The target is a bacterial 2-haloacid dehalogenase.

Target sequence: MECVVMAGDHNGAAPMNDEIAHGVAHGEPSILVFDVNETLIDFESMNPLFQRVFGDARVMREWLGHLFMYSMTITAAGLYEQFFTLGQGLLRMLGDIHGVKVTDSDTEQIRRGMLTMPAHPDVEVGLTRLADAGFRLVTLTNSPLDPGGRSPLEHAGLAHFFERQFSVDAVRAYKPAPRAYHLVTQSLRVPPASCFMVAAHLWDTMGAQSCGYTAGLITRPGNALLPVESLPRPNLVASDLPGLADQLIRFRR

Starting nanobody, numbered sequentially along its chain: EVQLVESGGGLVQAGGSLRLSCAASGFPIFLYDMGWYRQAPGKQRVVVASILSTGSTTYPDSVKGRFTISRDNAKNTVYLQMNSLKPEDTAVYYCAKQTGGRGSSIHWGQGTQVTVSS

Predicted starting complex, target first:
Amino acid sequence: MECVVMAGDHNGAAPMNDEIAHGVAHGEPSILVFDVNETLIDFESMNPLFQRVFGDARVMREWLGHLFMYSMTITAAGLYEQFFTLGQGLLRMLGDIHGVKVTDSDTEQIRRGMLTMPAHPDVEVGLTRLADAGFRLVTLTNSPLDPGGRSPLEHAGLAHFFERQFSVDAVRAYKPAPRAYHLVTQSLRVPPASCFMVAAHLWDTMGAQSCGYTAGLITRPGNALLPVESLPRPNLVASDLPGLADQLIRFRR
Amino acid sequence: EVQLVESGGGLVQAGGSLRLSCAASGFPIFLYDMGWYRQAPGKQRVVVASILSTGSTTYPDSVKGRFTISRDNAKNTVYLQMNSLKPEDTAVYYCAKQTGGRGSSIHWGQGTQVTVSS
Repeated sequence: MECVVMAGDHNGAAPMNDEIAHGVAHGEPSILVFDVNETLIDFESMNPLFQRVFGDARVMREWLGHLFMYSMTITAAGLYEQFFTLGQGLLRMLGDIHGVKVTDSDTEQIRRGMLTMPAHPDVEVGLTRLADAGFRLVTLTNSPLDPGGRSPLEHAGLAHFFERQFSVDAVRAYKPAPRAYHLVTQSLRVPPASCFMVAAHLWDTMGAQSCGYTAGLITRPGNALLPVESLPRPNLVASDLPGLADQLIRFRR
Repeated sequence: EVQLVESGGGLVQAGGSLRLSCAASGFPIFLYDMGWYRQAPGKQRVVVASILSTGSTTYPDSVKGRFTISRDNAKNTVYLQMNSLKPEDTAVYYCAKQTGGRGSSIHWGQGTQVTVSS
């Protein structure tokens, strides 16, 4: 996989996006690739459902941690299952762990709730600033795309900001596997250096950086930097999307 | 292709000043930690100035107060202002792009010679 070769390496092919990106004078990224879950969409909106089902809203964070871990586990093991199906199985697993009966009705309510989660309040302002500055905006999500077009981005009225919505389902390998990031660069016909990952999760910023993207971390609740000096830091860090946007825009000119 | 081209070195008397420039191409400097290193004959290459992507700067005690790293993001150029130069500052000076945690991948320029005569 060509991604695997080049964490931080700028030896990629000449930029194919010269006709696409305007104003990238020094190899600056022109395409922002957004993670969706937690990054744009407020998963804490699910806390009342988890309080009702498990008697403890903190189980939402445990479930989300398992969901990311098992997504990576099955990818590493050469297996695949869609994010929502895996998520529903993990709810039953957590029911067993916590001594709680999780019914089919419970898992379906959580599944439907995931389609209507609101965006974080800062997201629309941040996306507006980035679009007005001339960036191309796309998403790359672990969630499958719904054939009926239903998603939290559509529900929040934010889908119009994004030129394309990409899902790892198309390549059947979860982030941070290189195939996920290759999907974006290959589909858009751009070098990885044109792409900047925006995510709340360090495993996503690291995965993208290992494939030649640059990356910005938004420190959403439940997420923070990992202070291990030998591991790469995100290229930029901000507490919200407008703050990250201002850093990107300040140096574009 | 990542390139770092240093310039501004030369011969200077002790107490004098030089300003080194590092023209970067192939990447935007504001997204990376950048640095100046030096290597005296028979010695290891050591850092003399760093500027983080945030703009924060650091210096070892041997040059603090005499050397100043700065950058011009619009020109994609990093600078090292060296004042009150001493003969022990004689070295080849290298611009560096850092792409990971400390001690990870570093991209180097070809260097520029600074010679400080007494």

All structures here are predicted, and every binding outcome is computed from their interfaces rather than measured.

What happens when G26→A adds a methyl group in the binder's CDR1?

Prediction: Computed binding stays about the same. The glycine only grazes target H26, while the alanine, in a shifted pose, forms a backbone-to-backbone hydrogen bond with target G27. The new bond brings no clear benefit, and the starting design remains the running best.

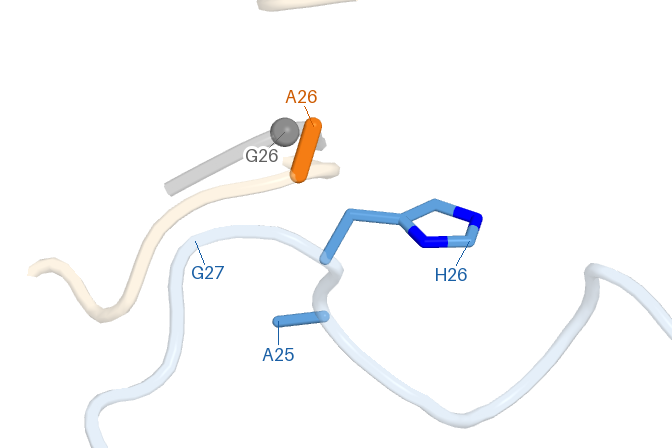
G26→A near target A25, H26 and G27, with the old side chain gray, the new one orange and target residues blue. These views use one predicted model apiece and draw its polar contacts as dashes; some don't hold up in repeat predictions, and the text doesn't count them.

How does the binder respond to S53→T in CDR2?

Prediction: Computed binding goes up, and this becomes the running best. Serine and threonine both hydrogen-bond to the backbone of target N235, so the contact alone does not explain the gain. The pose shifts, and threonine's extra methyl group may help hold its hydroxyl in a useful orientation.

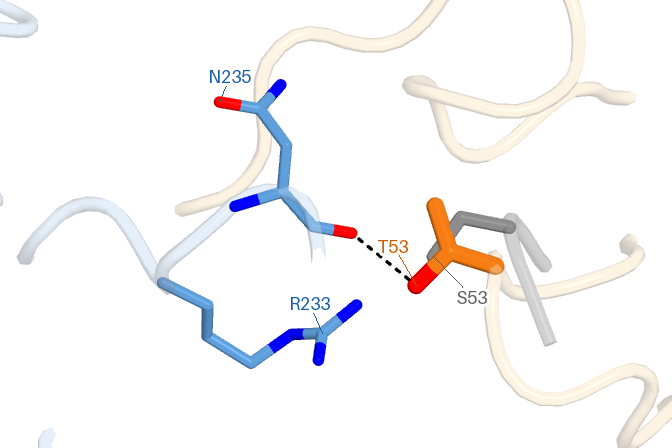
S53→T beside target R233 and N235.

What if F30→Y and L31→N in CDR1 come with R102→A in CDR3?

Prediction: Computed binding goes down sharply, and the changes are dropped. In the running best, binder F30 rests against target L236, L248 and F251. Binder L31 lies against target P29, T214, N235 and L236, its backbone hydrogen-bonding to N235, while binder R102 merely skims target S230. The variant cannot be placed reliably, so its contacts are unknown. Adding polar groups to a largely hydrophobic patch is a plausible cause, though no change is tested alone.

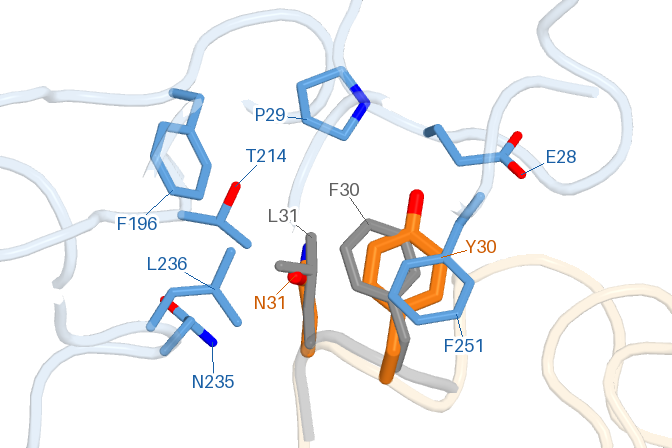
L31→N and F30→Y laid onto the earlier pose, with target E28, P29, F196, T214, N235, L236 and F251.

Where do P28→A and Y32→F in CDR1, together with G100→Q in CDR3, take the design?

Prediction: There is little movement in computed binding. Binder P28 lies against target G27 and E28; alanine keeps the E28 contact and forms a backbone hydrogen bond with target H26. Binder F32 settles against target T214, which the tyrosine only brushes, and binder Q100 trades glycine's faint touch on target E229 for a hydrogen bond to target N235. These contacts yield no net advantage, so the changes are not kept.

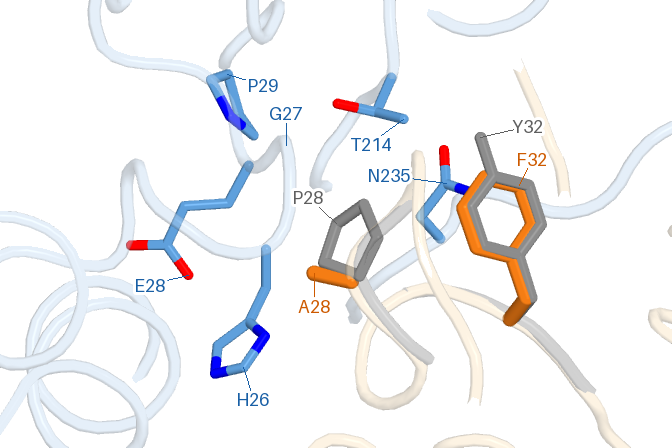
P28→A and Y32→F with target H26, G27, E28, P29, T214 and N235.

What does Y32→M do on its own in CDR1?

Prediction: Computed binding goes down, so the tyrosine stays. Both side chains make only glancing contact with target T214 and N235, which leaves the loss unexplained by contacts. The pose shifts, however, and phenylalanine is tolerated in the previous step, so an aromatic ring may support the loop better than flexible methionine does.

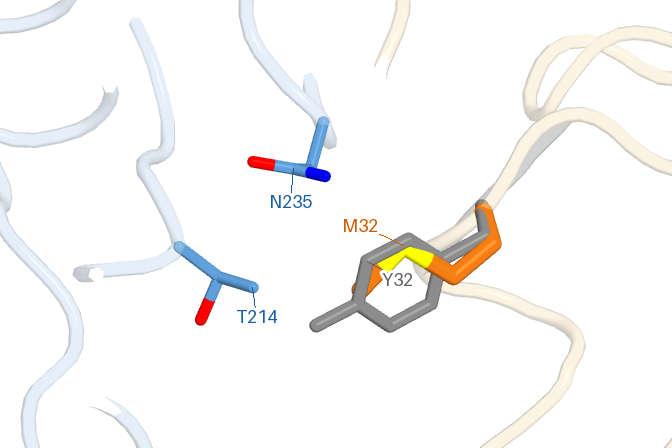
Y32→M near target T214 and N235, with the old binder laid onto the new pose.

How do P28→N and F30→I in CDR1 fare alongside R102→H in CDR3?

Prediction: This step sends computed binding far down and is discarded. Beforehand, binder P28 meets target G27 and E28, binder F30 meets target L236, L248 and F251, and binder R102 just reaches target S230. Afterward, no dependable pose emerges. Isoleucine is hydrophobic but lacks phenylalanine's broad ring, so shape may matter at position 30. Yet both steps that replace F30 also replace R102, and the blame cannot be assigned to one residue.

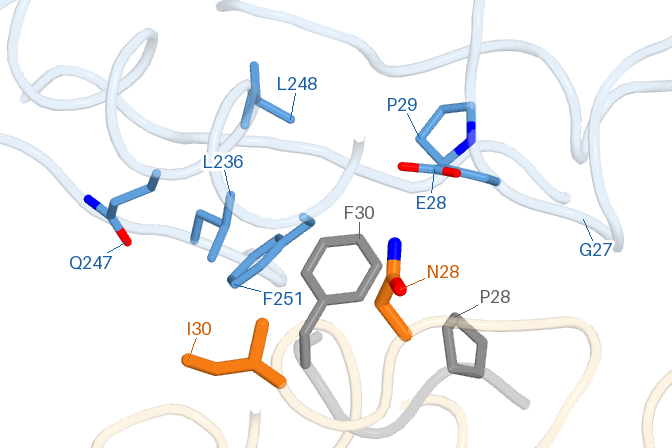
F30→I and P28→N with target G27, E28, P29, L236, Q247, L248 and F251.

What comes of placing a positive charge in CDR3 with Q98→R?

Prediction: Computed binding holds roughly level. Neither glutamine nor arginine keeps a consistent contact with the target, so the charge has no evident partner there. The running best is unchanged.

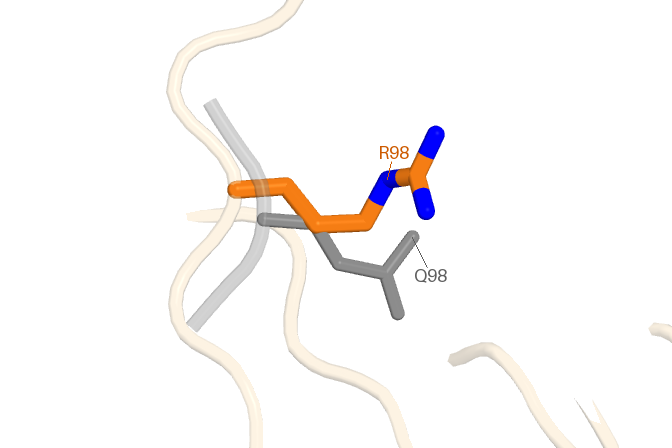
Q98→R, with no target residue close enough to be drawn.

And what of T58→K in CDR2 paired with S104→N in CDR3?

Prediction: The pair leaves computed binding about where it is. Binder position 58 has no lasting target contact with either side chain. At position 104, where serine also has none, asparagine brushes target S230 and P232 in a shifted pose. So light a touch seems to add little, and neither change is carried forward.

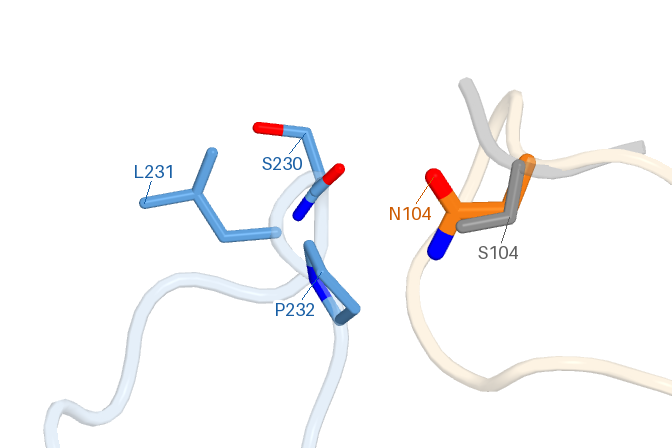
S104→N near target S230, L231 and P232, with the old binder laid onto the new pose.

What is the effect of a negative charge in CDR3, through S105→E?

Prediction: Computed binding is essentially unchanged. Like the serine, the longer glutamate finds no steady partner on the target, which suggests this position lies outside the working interface. The running best keeps S105.

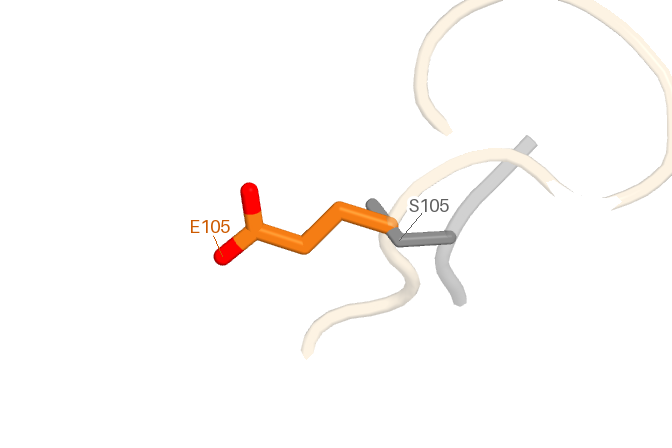
S105→E, with no target residue near enough to show.

What follows from combining P28→R in CDR1 with G100→N in CDR3?

Prediction: Computed binding goes up, and both changes join the running best. Where proline rests on target G27 and E28, binder R28 makes a backbone hydrogen bond with G27 and lies along target E28 and R253, despite sharing the latter's positive charge. Binder N100 replaces glycine's slight contact with target E229 by pressing against target R233 and bonding to it backbone to backbone.

Elsewhere, binder A74 gains contact with target F251, while binder L31 loses target T214 and binder N76 loses target H26. Either new residue could account for the gain, since they arrive together.

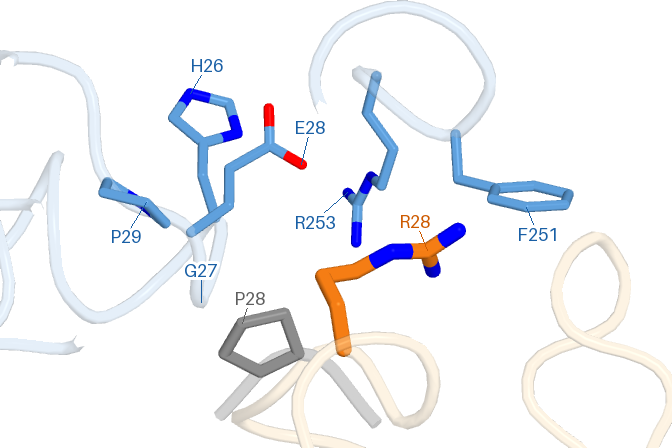
P28→R among target H26, G27, E28, P29, F251 and R253.

How does G103→P, which restricts the CDR3 backbone, affect the design?

Prediction: No clear difference appears in computed binding. Neither glycine nor proline holds a contact with the target. The loop seems to tolerate the restriction without profiting from it, and the change is left behind.

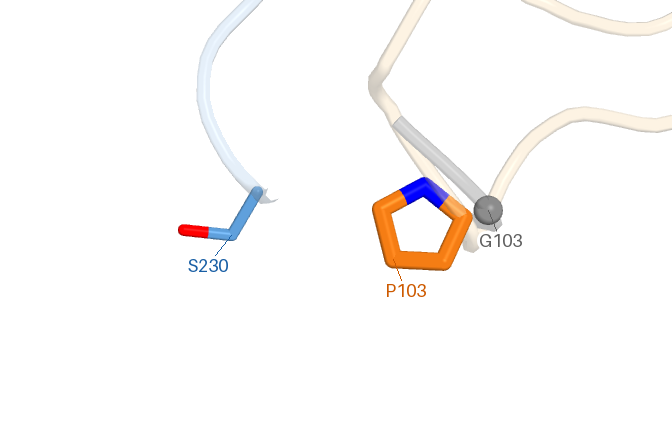
G103→P with target S230.

What happens when CDR3 takes Q98→R, T99→N and G101→W at once?

Prediction: Together they move computed binding up, giving a new running best. Binder positions 98 and 99 have no stable target contact before or after. Binder G101 only skirts target E229, S230, L231 and R233, whereas tryptophan lies against S230, L231 and P232, a stretch whose leucine and proline suit a large ring.

Other binder residues engage too: Y32 meets target T214, T53 hydrogen-bonds to target R233, and R102 forms a backbone hydrogen bond with target E229. The tryptophan is the likeliest contributor, especially as Q98→R alone makes little difference earlier, but this step does not isolate it.

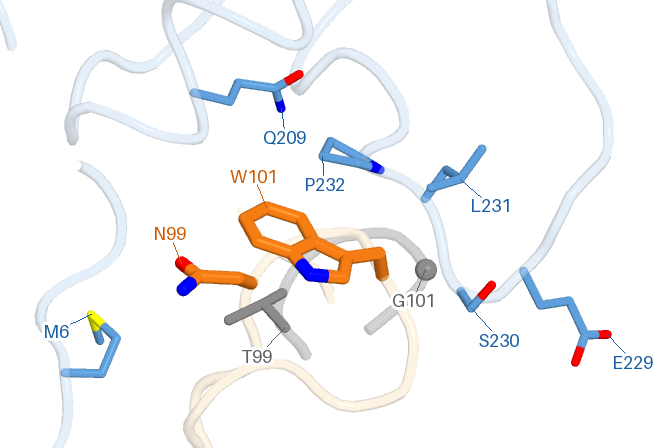
G101→W and T99→N with target M6, Q209, E229, S230, L231 and P232.

What results from G26→P and R28→Y in CDR1, plus N99→P in CDR3?

Prediction: Computed binding goes down, and the running best stands. Binder R28 has by now a salt bridge with target E28 and a hydrogen bond to the backbone of target F251. Tyrosine gives these up and lies against target G27, E28, P29 and R252. Binder P26 exchanges glycine's light touch on target G27 for a backbone hydrogen bond with E28, while position 99 still has no steady contact.

As the pose shifts, binder F30 gains target L248, but binder T53, A74 and R102 lose contacts with target R233, F251 and E229, respectively. The prolines may constrain the loops unfavorably, although the tyrosine could also contribute.

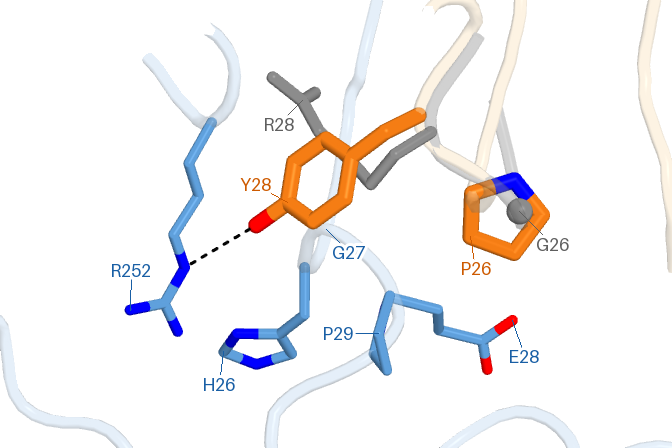
R28→Y and G26→P near target H26, G27, E28, P29 and R252, with the old binder laid onto the new pose.

What does R28→Y do by itself?

Prediction: Computed binding remains much the same, and arginine is retained. The tyrosine sits against target H26, E28 and R252, and the shifted pose brings binder F30 onto target L248. This packing, with relief from the like charge of target R253, may offset the lost salt bridge. The previous step's decline therefore probably involves one or both prolines, perhaps in combination with the tyrosine.

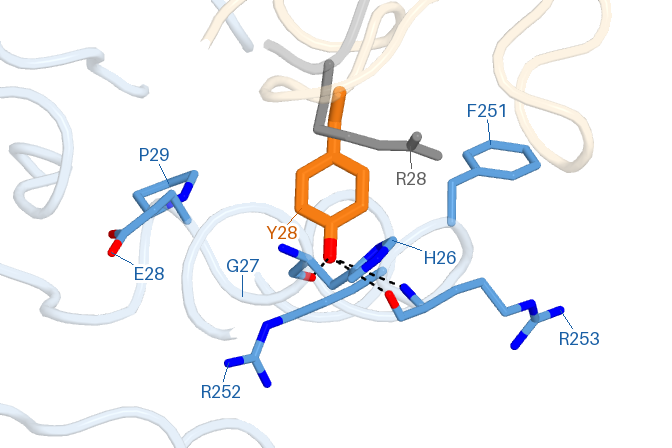
R28→Y among target H26, G27, E28, P29, F251, R252 and R253.

How does the design respond to L31→P in CDR1 with N100→R and S105→R in CDR3?

Prediction: Computed binding goes down steeply, and none of the changes is kept. In the running best, binder L31 fits against target P29, N235 and L236, with its backbone bonded to N235. Binder N100 engages target R233 and N235, while binder S105 has no regular partner. The variant has no trustworthy pose to inspect. Proline could remove leucine's packing and distort the backbone, and arginine at position 100 could repel target R233, but both explanations are inferences.

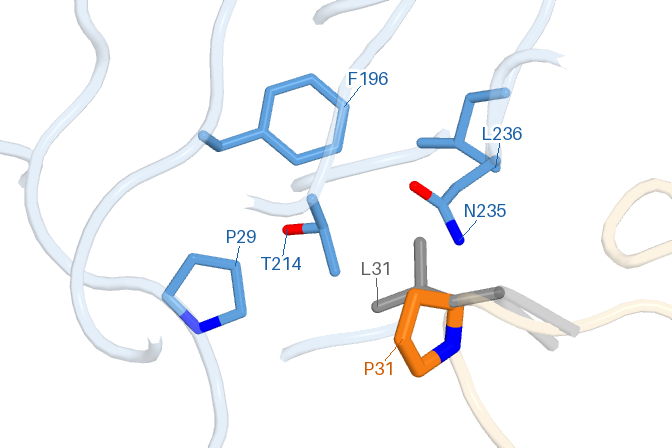
L31→P with target P29, F196, T214, N235 and L236.

What if R28→L and Y32→F in CDR1 accompany W101→G in CDR3?

Prediction: The combination takes computed binding a long way down and is set aside. Binder L28 still touches target E28 but lacks arginine's salt bridge and its hydrogen bond to target F251. Binder F32 meets target T214 just as tyrosine does. Glycine at position 101 reduces tryptophan's contact with target S230, L231 and P232 to a graze of P232, and binder A74 loses target F251. Since tyrosine at 28 and phenylalanine at 32 are tolerated in other steps, losing the tryptophan is the leading suspect, though leucine may share the blame.

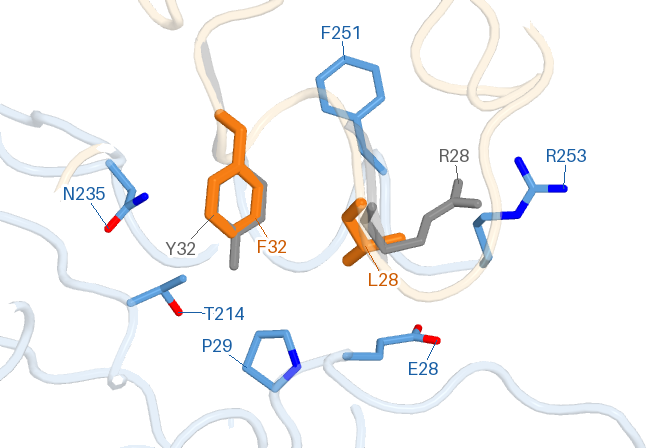
R28→L and Y32→F with target E28, P29, T214, N235, F251 and R253.

The overall best design carries P28→R, S53→T, Q98→R, T99→N, G100→N and G101→W. Its computed binding is far above that of the starting nanobody, and its interface is predicted with moderate confidence.

Final sequence: EVQLVESGGGLVQAGGSLRLSCAASGFRIFLYDMGWYRQAPGKQRVVVASILTTGSTTYPDSVKGRFTISRDNAKNTVYLQMNSLKPEDTAVYYCAKRNNWRGSSIHWGQGTQVTVSS

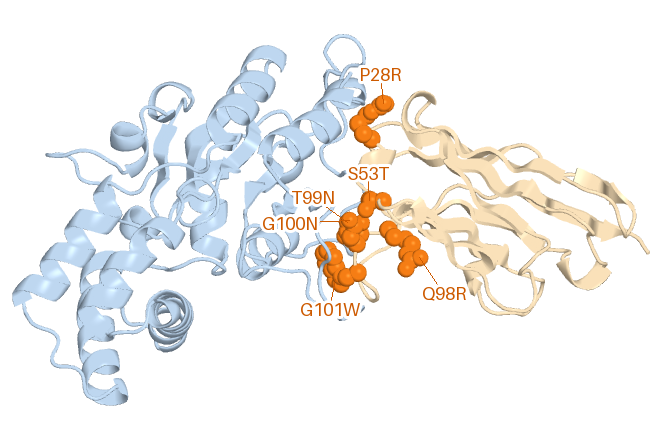
The whole final complex, with the target pale blue, the binder pale orange and the side chains that differ from the start as orange spheres.

Against this target, the predictions favor a hydrophobic center in CDR1: an aromatic F30 against target L236 and F251, and an aliphatic L31 against target P29, N235 and L236. Binder position 32, beside target T214, appears to prefer an aromatic ring. Position 28 accepts either arginine, which pairs with target E28, or tyrosine, which packs there. Framework residues N73 and A74 add contact with target F251.

Around target R233 and N235, the favored binder residues are polar: D33 for a salt bridge to R233, T53 for hydrogen bonds to both, and N100 for packing and a backbone bond to R233. Of the changes kept, only threonine at 53 is shown to raise computed binding by itself. In CDR3, the predictions point to a large ring at 101 over target S230, L231 and P232, with binder R102 forming a salt bridge to target E229.

The predictions argue against methionine at binder position 32, against combinations that replace F30 or L31 or remove W101, and against introducing prolines at 26 and 99 together. The changes tried at binder positions 58, 98, 103, 104 and 105, which have little or no target contact, show no computed benefit of their own.